# Editing a nanobody against a bacterial hydrogenase maturation protease

How can a binder grip a surface that is partly greasy, partly charged and partly bare backbone? This site on a bacterial hydrogenase maturation protease (family A31) combined an exposed strand, nonpolar side chains and charged neighbours. Covering nonpolar groups is generally favorable, but any polar group stripped of water needs a new partner. All the structures and binding outcomes here were computed, and none was measured.

The target sequence: MKTAIMGFGNPVRSDDAVGIYVIEELRKKLPETEDISIFDMGTAAFEVLFGLKGHDRIILVDAVLNSNEPVGTLFKVPAEEVMKAPQDDPMVFLHGMKWDQALSYTKKIMQDEYPEDIQVYLVAIENTKLEVDLSDEVKDAGDKIVQHILEDLKLPIPS

The starting nanobody: DVQLVESGGGLVQPGGSLRLSCAASGRNFSKRAMGWFRQAPGKAREFVVAIGGGVIMEDAVSLEGRFTISRDNAKNTVYLQINSLRPEDTAVYYCASTDGKGGISRAELMKSAYWGQGTLVTVSS

The predicted pose of the binder on its target:
């Protein structure tokens, strides 16, 4: 099973950097293998196609604004929930992600090659000031995402 | 007209695991947001984890990822798997459900949700 892990965010915008923080922590803790690819996507959300191609399992990590939840709240979301946002979906904040249109476009391009296992981790934030540090709450949430991902990669998926 | 019954609590040793269940009655179970809260002696009720529309929301800061929610729509039941139990996890655990409106929201679950009676989890050596 080949896994791609993509972190999104702006490293100089405080808590908007949590996705970048997570992938940097994963690079420190994971052995480099042909089965695991770690991508720093930064703010280049439409390049998601290059990370999807050739992988069976996709993990996306990003921050989310306007969730109305405390800073540091963690969301674990199948990508389909982000892309198929019906009008009666109470989680409207999911549908303004900078990469969601890129995923929809990529799905049309890749057709049968599009990986169906795409898991999204989001961290609720409020602070996007021009700063390099994460708040304590967001850093702790990022560390939990690292833990979740490490556990998922070490354990076989039950059938 | 939603009723919730929690079960699965009990006495467990540190490091152990427990699976709590919340059986729900009423219509549209699969469309409701469901959540778990807990209240330790002398403390305010605090959010643990919630599920709605395939989305899981958790408080990653306070719970260290040891709490996993799942849902079985065929049985109208939501579960809370608690691993690596610690004495600090001792609390009454409550299940909450929305009335089919509102999303997965800590505030909506606290304010407008239906609640069960709770199930006691005691972690002691």
């Amino acid at each position: 099973m080949k896994t791609a892990i993509m972190g999104f965010g702006n490293p100089v915008r405080s808590d908007d950097a949590v996705g970048i923080y997570v992938i940097e922590e994963l690079r420190k803790k994971l052995p480099e293998t042909e089965d695991i690819s770690i991508f720093d996507m930064g703010t280049a959300a439409f390049e998601v196609l290059f990370g999807l191609k050739g992988h069976d399992r996709i993990i996306l990590v990003d921050a989310v604004l306007n969730s109305n939840e405390p800073v540091g709240t963690l969301f674990k979301v199948p990508a389909e929930e982000v892309m198929k946002a019906p009008q009666d979906d109470p989680m409207v904040f999911l549908h303004g992600m900078k990469w969601d249109q890129a995923l929809s476009y990529t799905k049309k391009i890749m057709q049968d090659e599009y990986p169906e296992d795409i898991q999204v981790y989001l961290v609720a934030i409020e602070n996007t000031k021009l700063e390099v540090d994460l708040s304590d709450e967001v850093k702790d949430a990022g560390d939990k995402i690292v833990q979740h991902i490490l556990e998922d990669l070490k354990l076989p998926i039950p059938s | 007209d939603v009723q919730l019954v929690e079960s699965g609590g009990g006495l467990v040793q540190p490091g152990g695991s427990l699976r709590l269940s919340c059986a729900a009655s009423g219509r549209n179970f699969s469309k409701r947001a469901m959540g778990w809260f807990r209240q330790a002696p002398g403390k305010a009720r605090e959010f643990v984890v919630a599920i709605g529309g395939g989305v899981i929301m958790e408080d990653a800061v306070s719970l260290e990822g040891r709490f996993t929610i799942s849902r079985d729509n065929a049985k109208n039941t939501v579960y809370l798997q608690i691993n690596s139990l610690r004495p600090e996890d001792t609390a009454v655990y409550y299940c909450a459900s929305t009335d089919g409106k509102g999303g997965i929201s800590r505030a909506e679950l606290m304010k407008s949700a239906y609640w069960g009676q709770g199930t006691l989890v005691t972690v002691s050596s």

Residues are numbered sequentially along each chain, with no antibody numbering scheme.

In the starting model, the binder's CDR2 loop lay along the target strand, with I56 and E58 forming backbone hydrogen bonds to target K76 and L74, respectively. Binder V55 and M57 supplied side-chain packing nearby, while framework residues A60 and V61 rested against a target helix. From the CDR3 loop, I104 met target M91, and R106 engaged target E69, P70 and T73. A script chose the edits, applying each trial to the running best.

1. G103S left the modelled interface about the same. The CDR3 glycine had only grazed target P90, whereas serine formed a hydrogen bond to that residue's backbone. Such a bond may gain little when it merely replaces one to water. The starting design remained the running best.

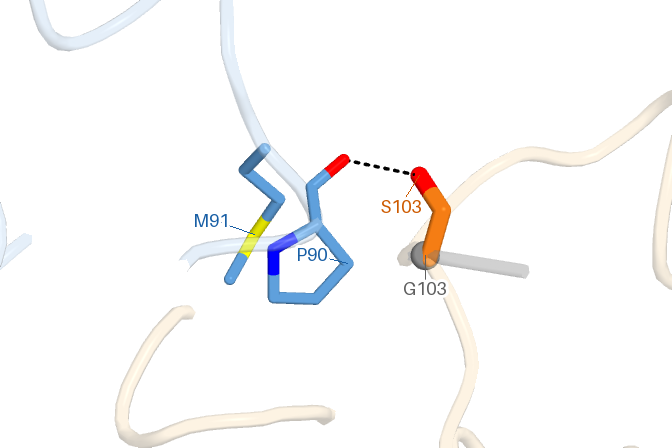
Binder edit G103S near target P90 and M91, with the old side chain in gray, the new one in orange and target residues in blue. Throughout, dashed lines are the polar contacts of just the one model drawn; the description keeps to bonds found in a majority of the models.

2. G54Q with S105A came out behind in the prediction. In CDR2, glutamine packed against target P78 and E81, where glycine had brushed K76 and P78. In CDR3, alanine kept serine's faint contact with target E69. The added packing may have cost a backbone shape that favored glycine, though neither edit was tested alone. Both were dropped.

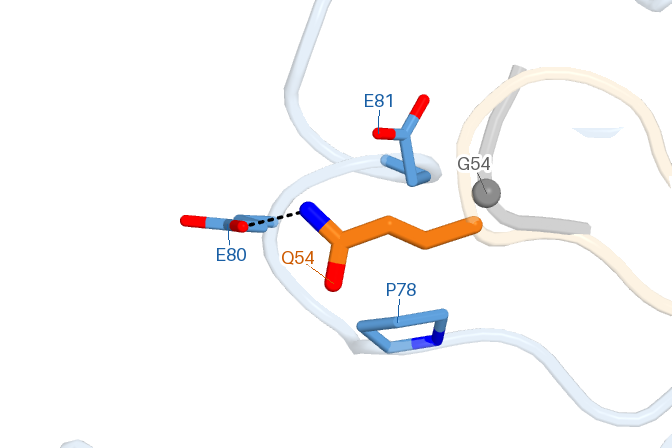
Binder edit G54Q beside target P78, E80 and E81.

3. With G103L and R106V, both in CDR3, the nanobody was predicted to bind far worse, and it could not be placed reliably on the target. Binder R106 had made a salt bridge and a backbone hydrogen bond with target E69, packed against P70 and hydrogen-bonded to T73. Short, uncharged valine lacks that reach and polarity, although leucine near target P90 may also have hurt.

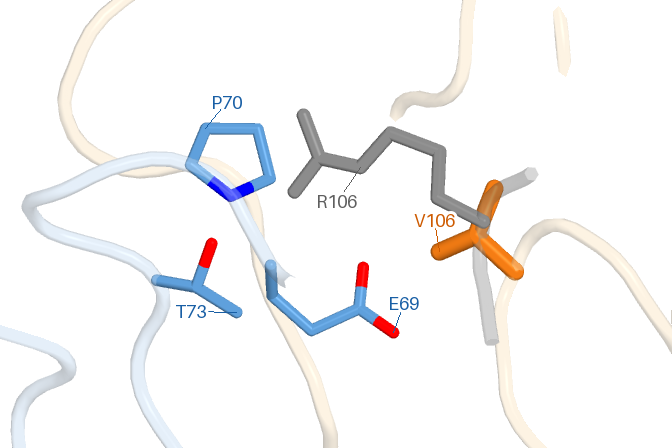
Binder edit R106V with target E69, P70 and T73.

4. G103E and R106F made the modelled interface deteriorate sharply, leaving no dependable pose from which to read new contacts. Phenylalanine offers bulk, but it cannot reproduce arginine's salt bridge to target E69 or its side-chain hydrogen bonding. The glutamate, replacing a glycine near target P90, also brought negative charge to a site already rich in acids. Either could have contributed.

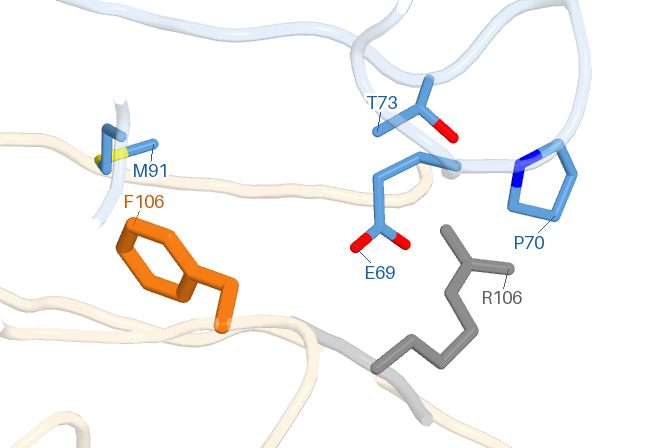
Binder edit R106F, overlaid on the earlier pose, with target E69, P70, T73 and M91.

5. The CDR2 pair V55G and I56L came out far behind in the prediction. Binder V55 had nestled against target V77, E81 and M91, while I56 paired with the backbone of target K76. The variant's placement was uncertain. Glycine removes the packing side chain and loosens the backbone, a plausible cause, but leucine's share of the loss was unknown.

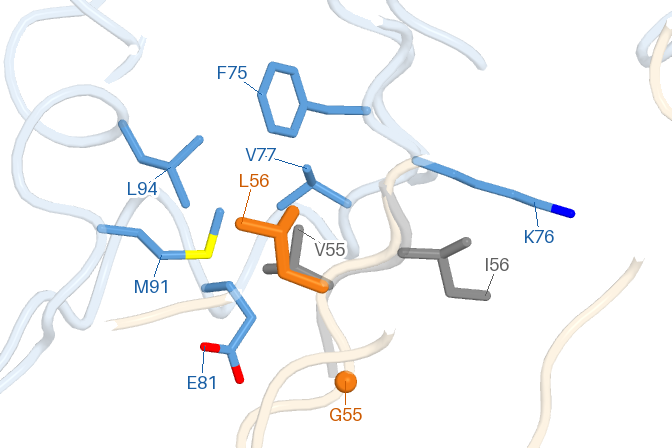
Binder edits V55G and I56L, overlaid on the earlier pose, near target K76, V77, E81 and M91.

6. I56Y together with R106P was predicted to bind much worse, and no convincing arrangement emerged. Tyrosine could in principle have kept the CDR2 backbone bond to target K76. Proline, however, lacks both arginine's charge and a backbone NH, and it restricts loop shape, so it may have undone the CDR3 contacts around target E69.

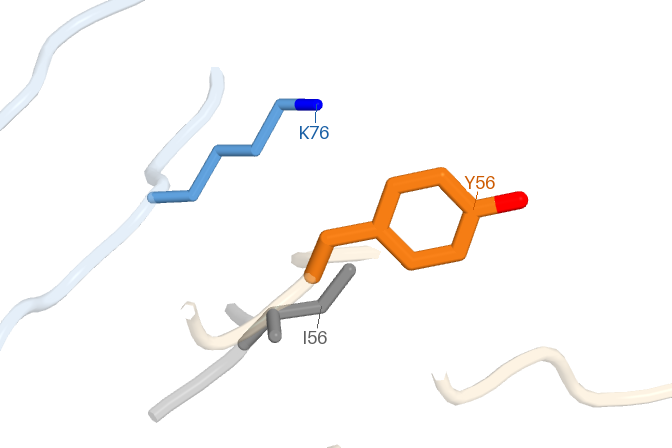
Binder edit I56Y, overlaid on the earlier pose, beside target K76.

7. After S105R and R106Y, the modelled interface deteriorated greatly. These edits effectively moved the CDR3 arginine back one place, to a position that had only skimmed target E69. Net charge was preserved, yet the model found no trustworthy pose. This suggested that the arginine's exact placement mattered, though the new side chains might also have fitted poorly.

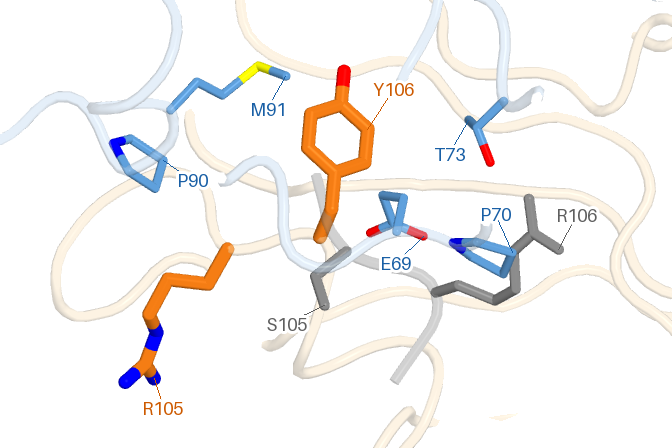
Binder edits S105R and R106Y, overlaid on the earlier pose, with target E69, P70, T73, P90 and M91.

8. V55I and I104L finished roughly level with the running best in the prediction. In CDR2, isoleucine retained valine's packing against target V77 and M91, though not E81. In CDR3, leucine touched target M91 as isoleucine had. These conservative nonpolar swaps seemed tolerated together, but the starting design stayed in place.

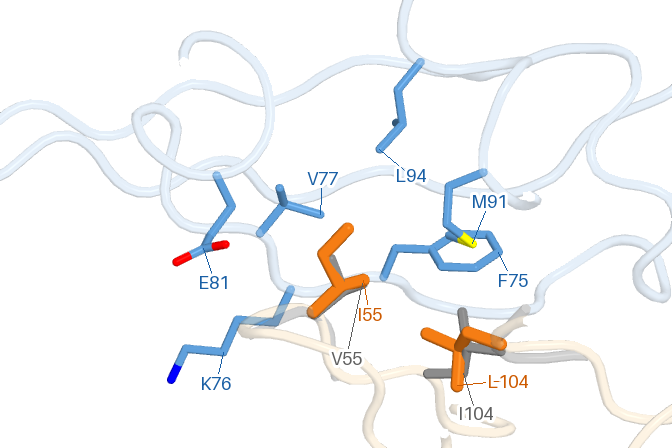
Binder edits V55I and I104L near target V77, E81, M91 and L94.

9. G52F and V55I improved the modelled interface. Binder G52, in CDR2, had made no steady target contact, whereas phenylalanine reached target M91, and binder I55 again lay against target V77 and M91. An aromatic ring suits methionine's flexible, sulfur-containing side chain, making F52 a plausible contributor, although it was never tested alone. Both edits entered the running best.

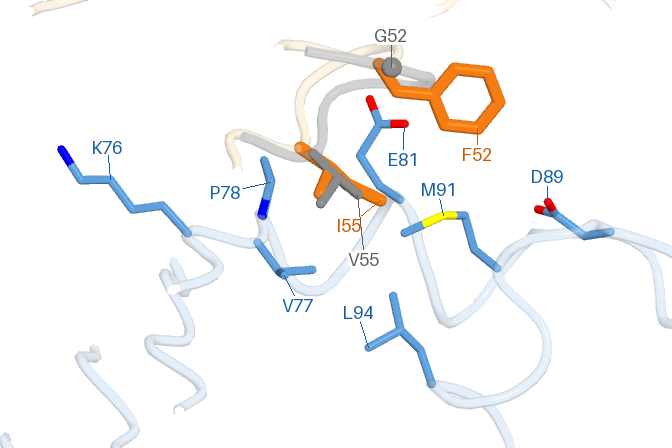
Binder edits G52F and V55I near target V77, E81, D89 and M91.

10. The design carrying G103A and S105Y was predicted to bind far worse. In CDR3, alanine packed against target P90, where glycine had lightly touched P90 and M91. Tyrosine traded serine's glancing contact with target E69 for a hydrogen bond to the P90 backbone. These contacts did not explain the loss, and the edits were discarded.

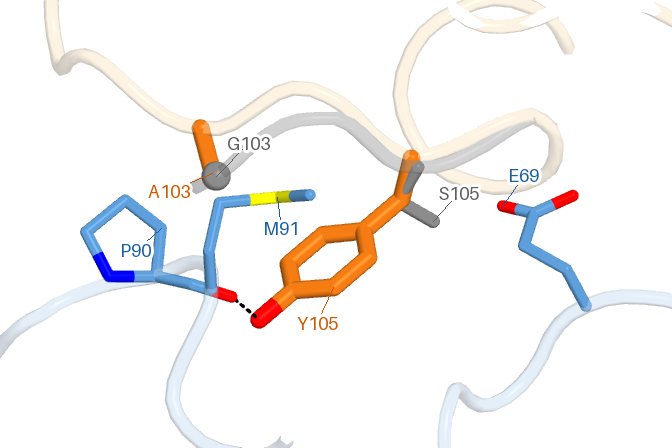
Binder edits G103A and S105Y with target E69, P90 and M91.

11. I56V with S105A made no appreciable difference to predicted binding. Valine preserved the CDR2 backbone hydrogen bond to target K76, as might be expected of another strand-friendly residue in a contact made by the main chain. Alanine in CDR3, like serine, hardly met target E69. Neither edit was carried forward.

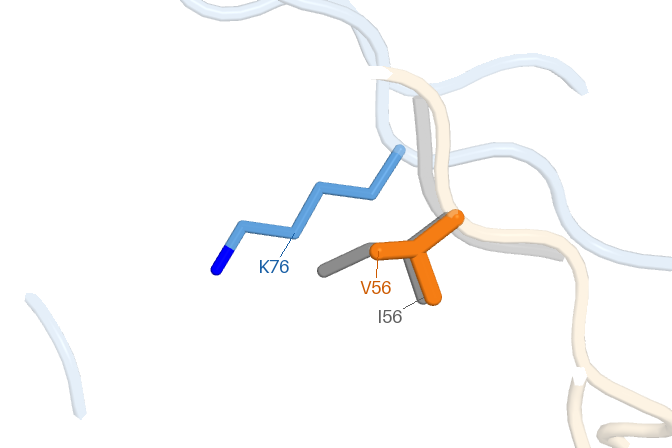
Binder edit I56V beside target K76.

12. R106S alone put the design far behind in the prediction, with no reliable placement on the target. Serine is polar, but probably too short to span target E69, P70 and T73, and it cannot form a salt bridge. Earlier replacements of this CDR3 arginine had all come with a second edit. Here, replacing it was enough by itself.

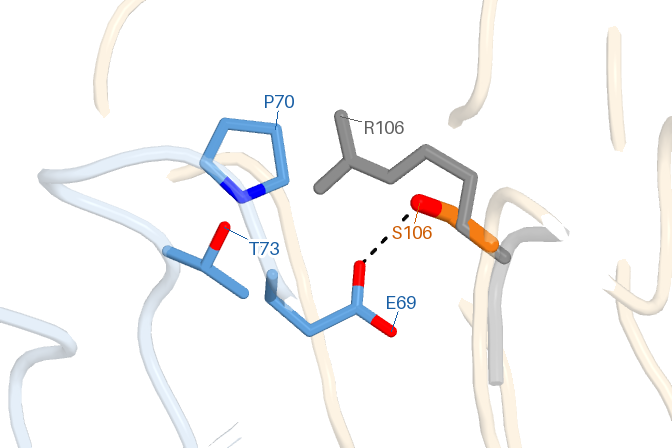
Binder edit R106S with target E69, P70 and T73.

13. With F52P and I55L, the modelled interface deteriorated severely and the pose became uncertain. Both CDR2 residues had leaned on target M91, and I55 also on target V77. Proline removed the aromatic ring and may have distorted the loop, while leucine branches farther from the backbone than valine or isoleucine. The effects could not be separated, and F52 and I55 stayed.

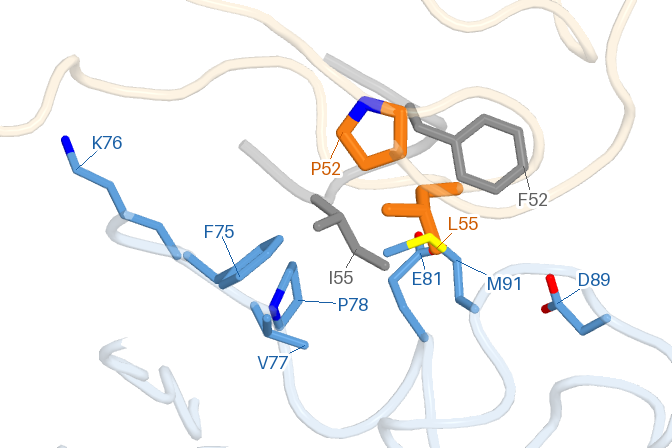
Binder edits F52P and I55L, overlaid on the earlier pose, near target V77, E81, D89 and M91.

14. G102R came out ahead in the prediction and joined the running best. This CDR3 position made only fleeting contact with target P90, both as glycine and as arginine, so the contacts did not account for the gain. Longer-range attraction to the target's acidic residues was one possibility, but no new salt bridge appeared.

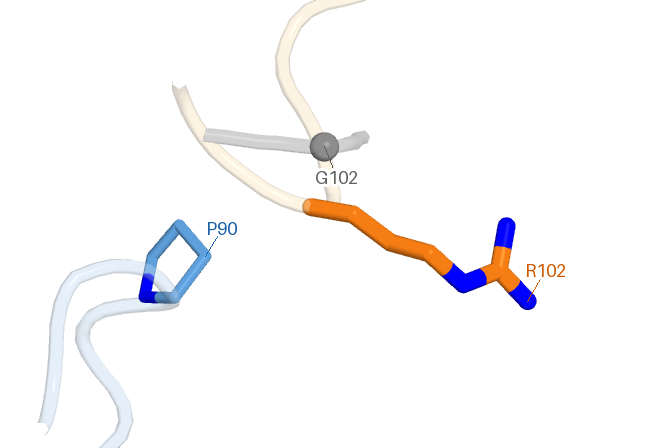
Binder edit G102R beside target P90.

15. I55H and M57H yielded a design predicted to bind much worse, without a credible pose. In the running best, binder I55 had packed against target V77, E81 and M91, and binder M57 against target E69, T73 and F75. Histidine's rigid, polar ring may have suited one or both of these CDR2 packing positions poorly. Neither edit was kept.

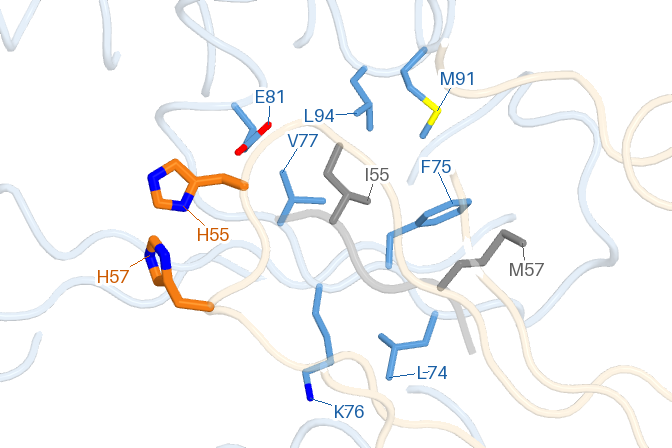
Binder edits I55H and M57H, overlaid on the earlier pose, near target F75, V77, E81 and M91.

16. With G53R and M57I, both in CDR2, the modelled interface improved. Glycine had lacked a steady partner, but arginine packed against target E81 and formed salt bridges with E81 and D89, despite lying close to the target's positive K84. Isoleucine kept methionine's packing against target E69 and F75 while losing T73. Charge pairing plausibly helped, though the edits were not isolated. Both were carried forward.

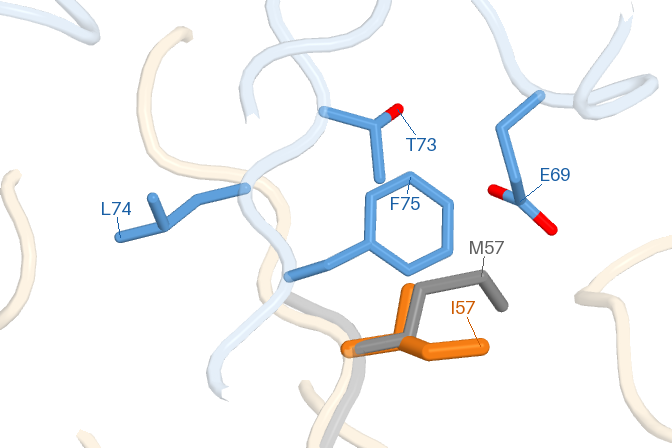
Binder edit M57I with target E69, T73, L74 and F75.

The overall best was the design from trial 16, which carried G52F, G53R, V55I, M57I and G102R. It was predicted to bind far better than the starting nanobody, and its interface was modelled with confidence.

The final sequence: DVQLVESGGGLVQPGGSLRLSCAASGRNFSKRAMGWFRQAPGKAREFVVAIFRGIIIEDAVSLEGRFTISRDNAKNTVYLQINSLRPEDTAVYYCASTDGKRGISRAELMKSAYWGQGTLVTVSS

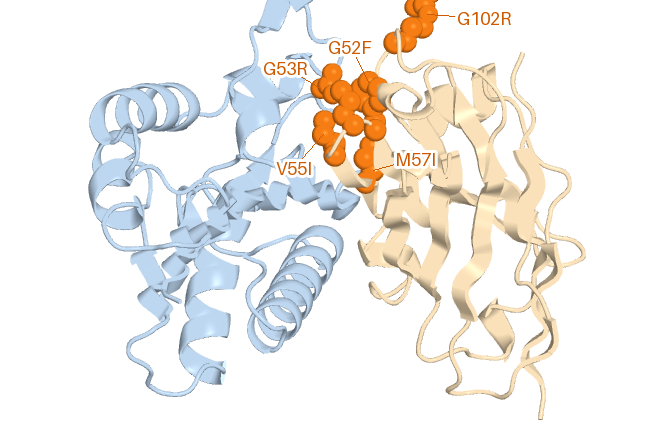
The whole final complex, with the target in pale blue, the binder in pale orange and side chains that differ from the start as orange spheres.

The predictions favored a binder that paired with the target strand and matched the chemistry around it. Binder positions 56 and 58 supplied backbone hydrogen bonds to target K76 and L74, with isoleucine or valine acceptable at 56. In the final model, binder E58 also hydrogen-bonded to target H148, while binder A60 and V61 rested on the helix bearing target E137, A141 and K144. The clearest side-chain requirement was arginine at binder position 106, facing target E69, P70 and T73.

For packing, the favored designs had valine or isoleucine at binder position 55, methionine or isoleucine at 57, and phenylalanine at 52 alongside isoleucine or leucine at 104 to cover target M91. Added positive charge was favored at binder position 102 and, in combination with M57I, at 53, opposite target E81 and D89.

Above all, the predictions argued against replacing binder R106. Paired edits also gave reason to be wary of glycine or leucine at 55, histidines at 55 and 57, proline at 52, glutamine at 54, and bulky residues at 105. New contacts alone did not ensure a better predicted interface, and the designs that advanced all kept the strand pairing, the nonpolar packing and the arginine facing target E69.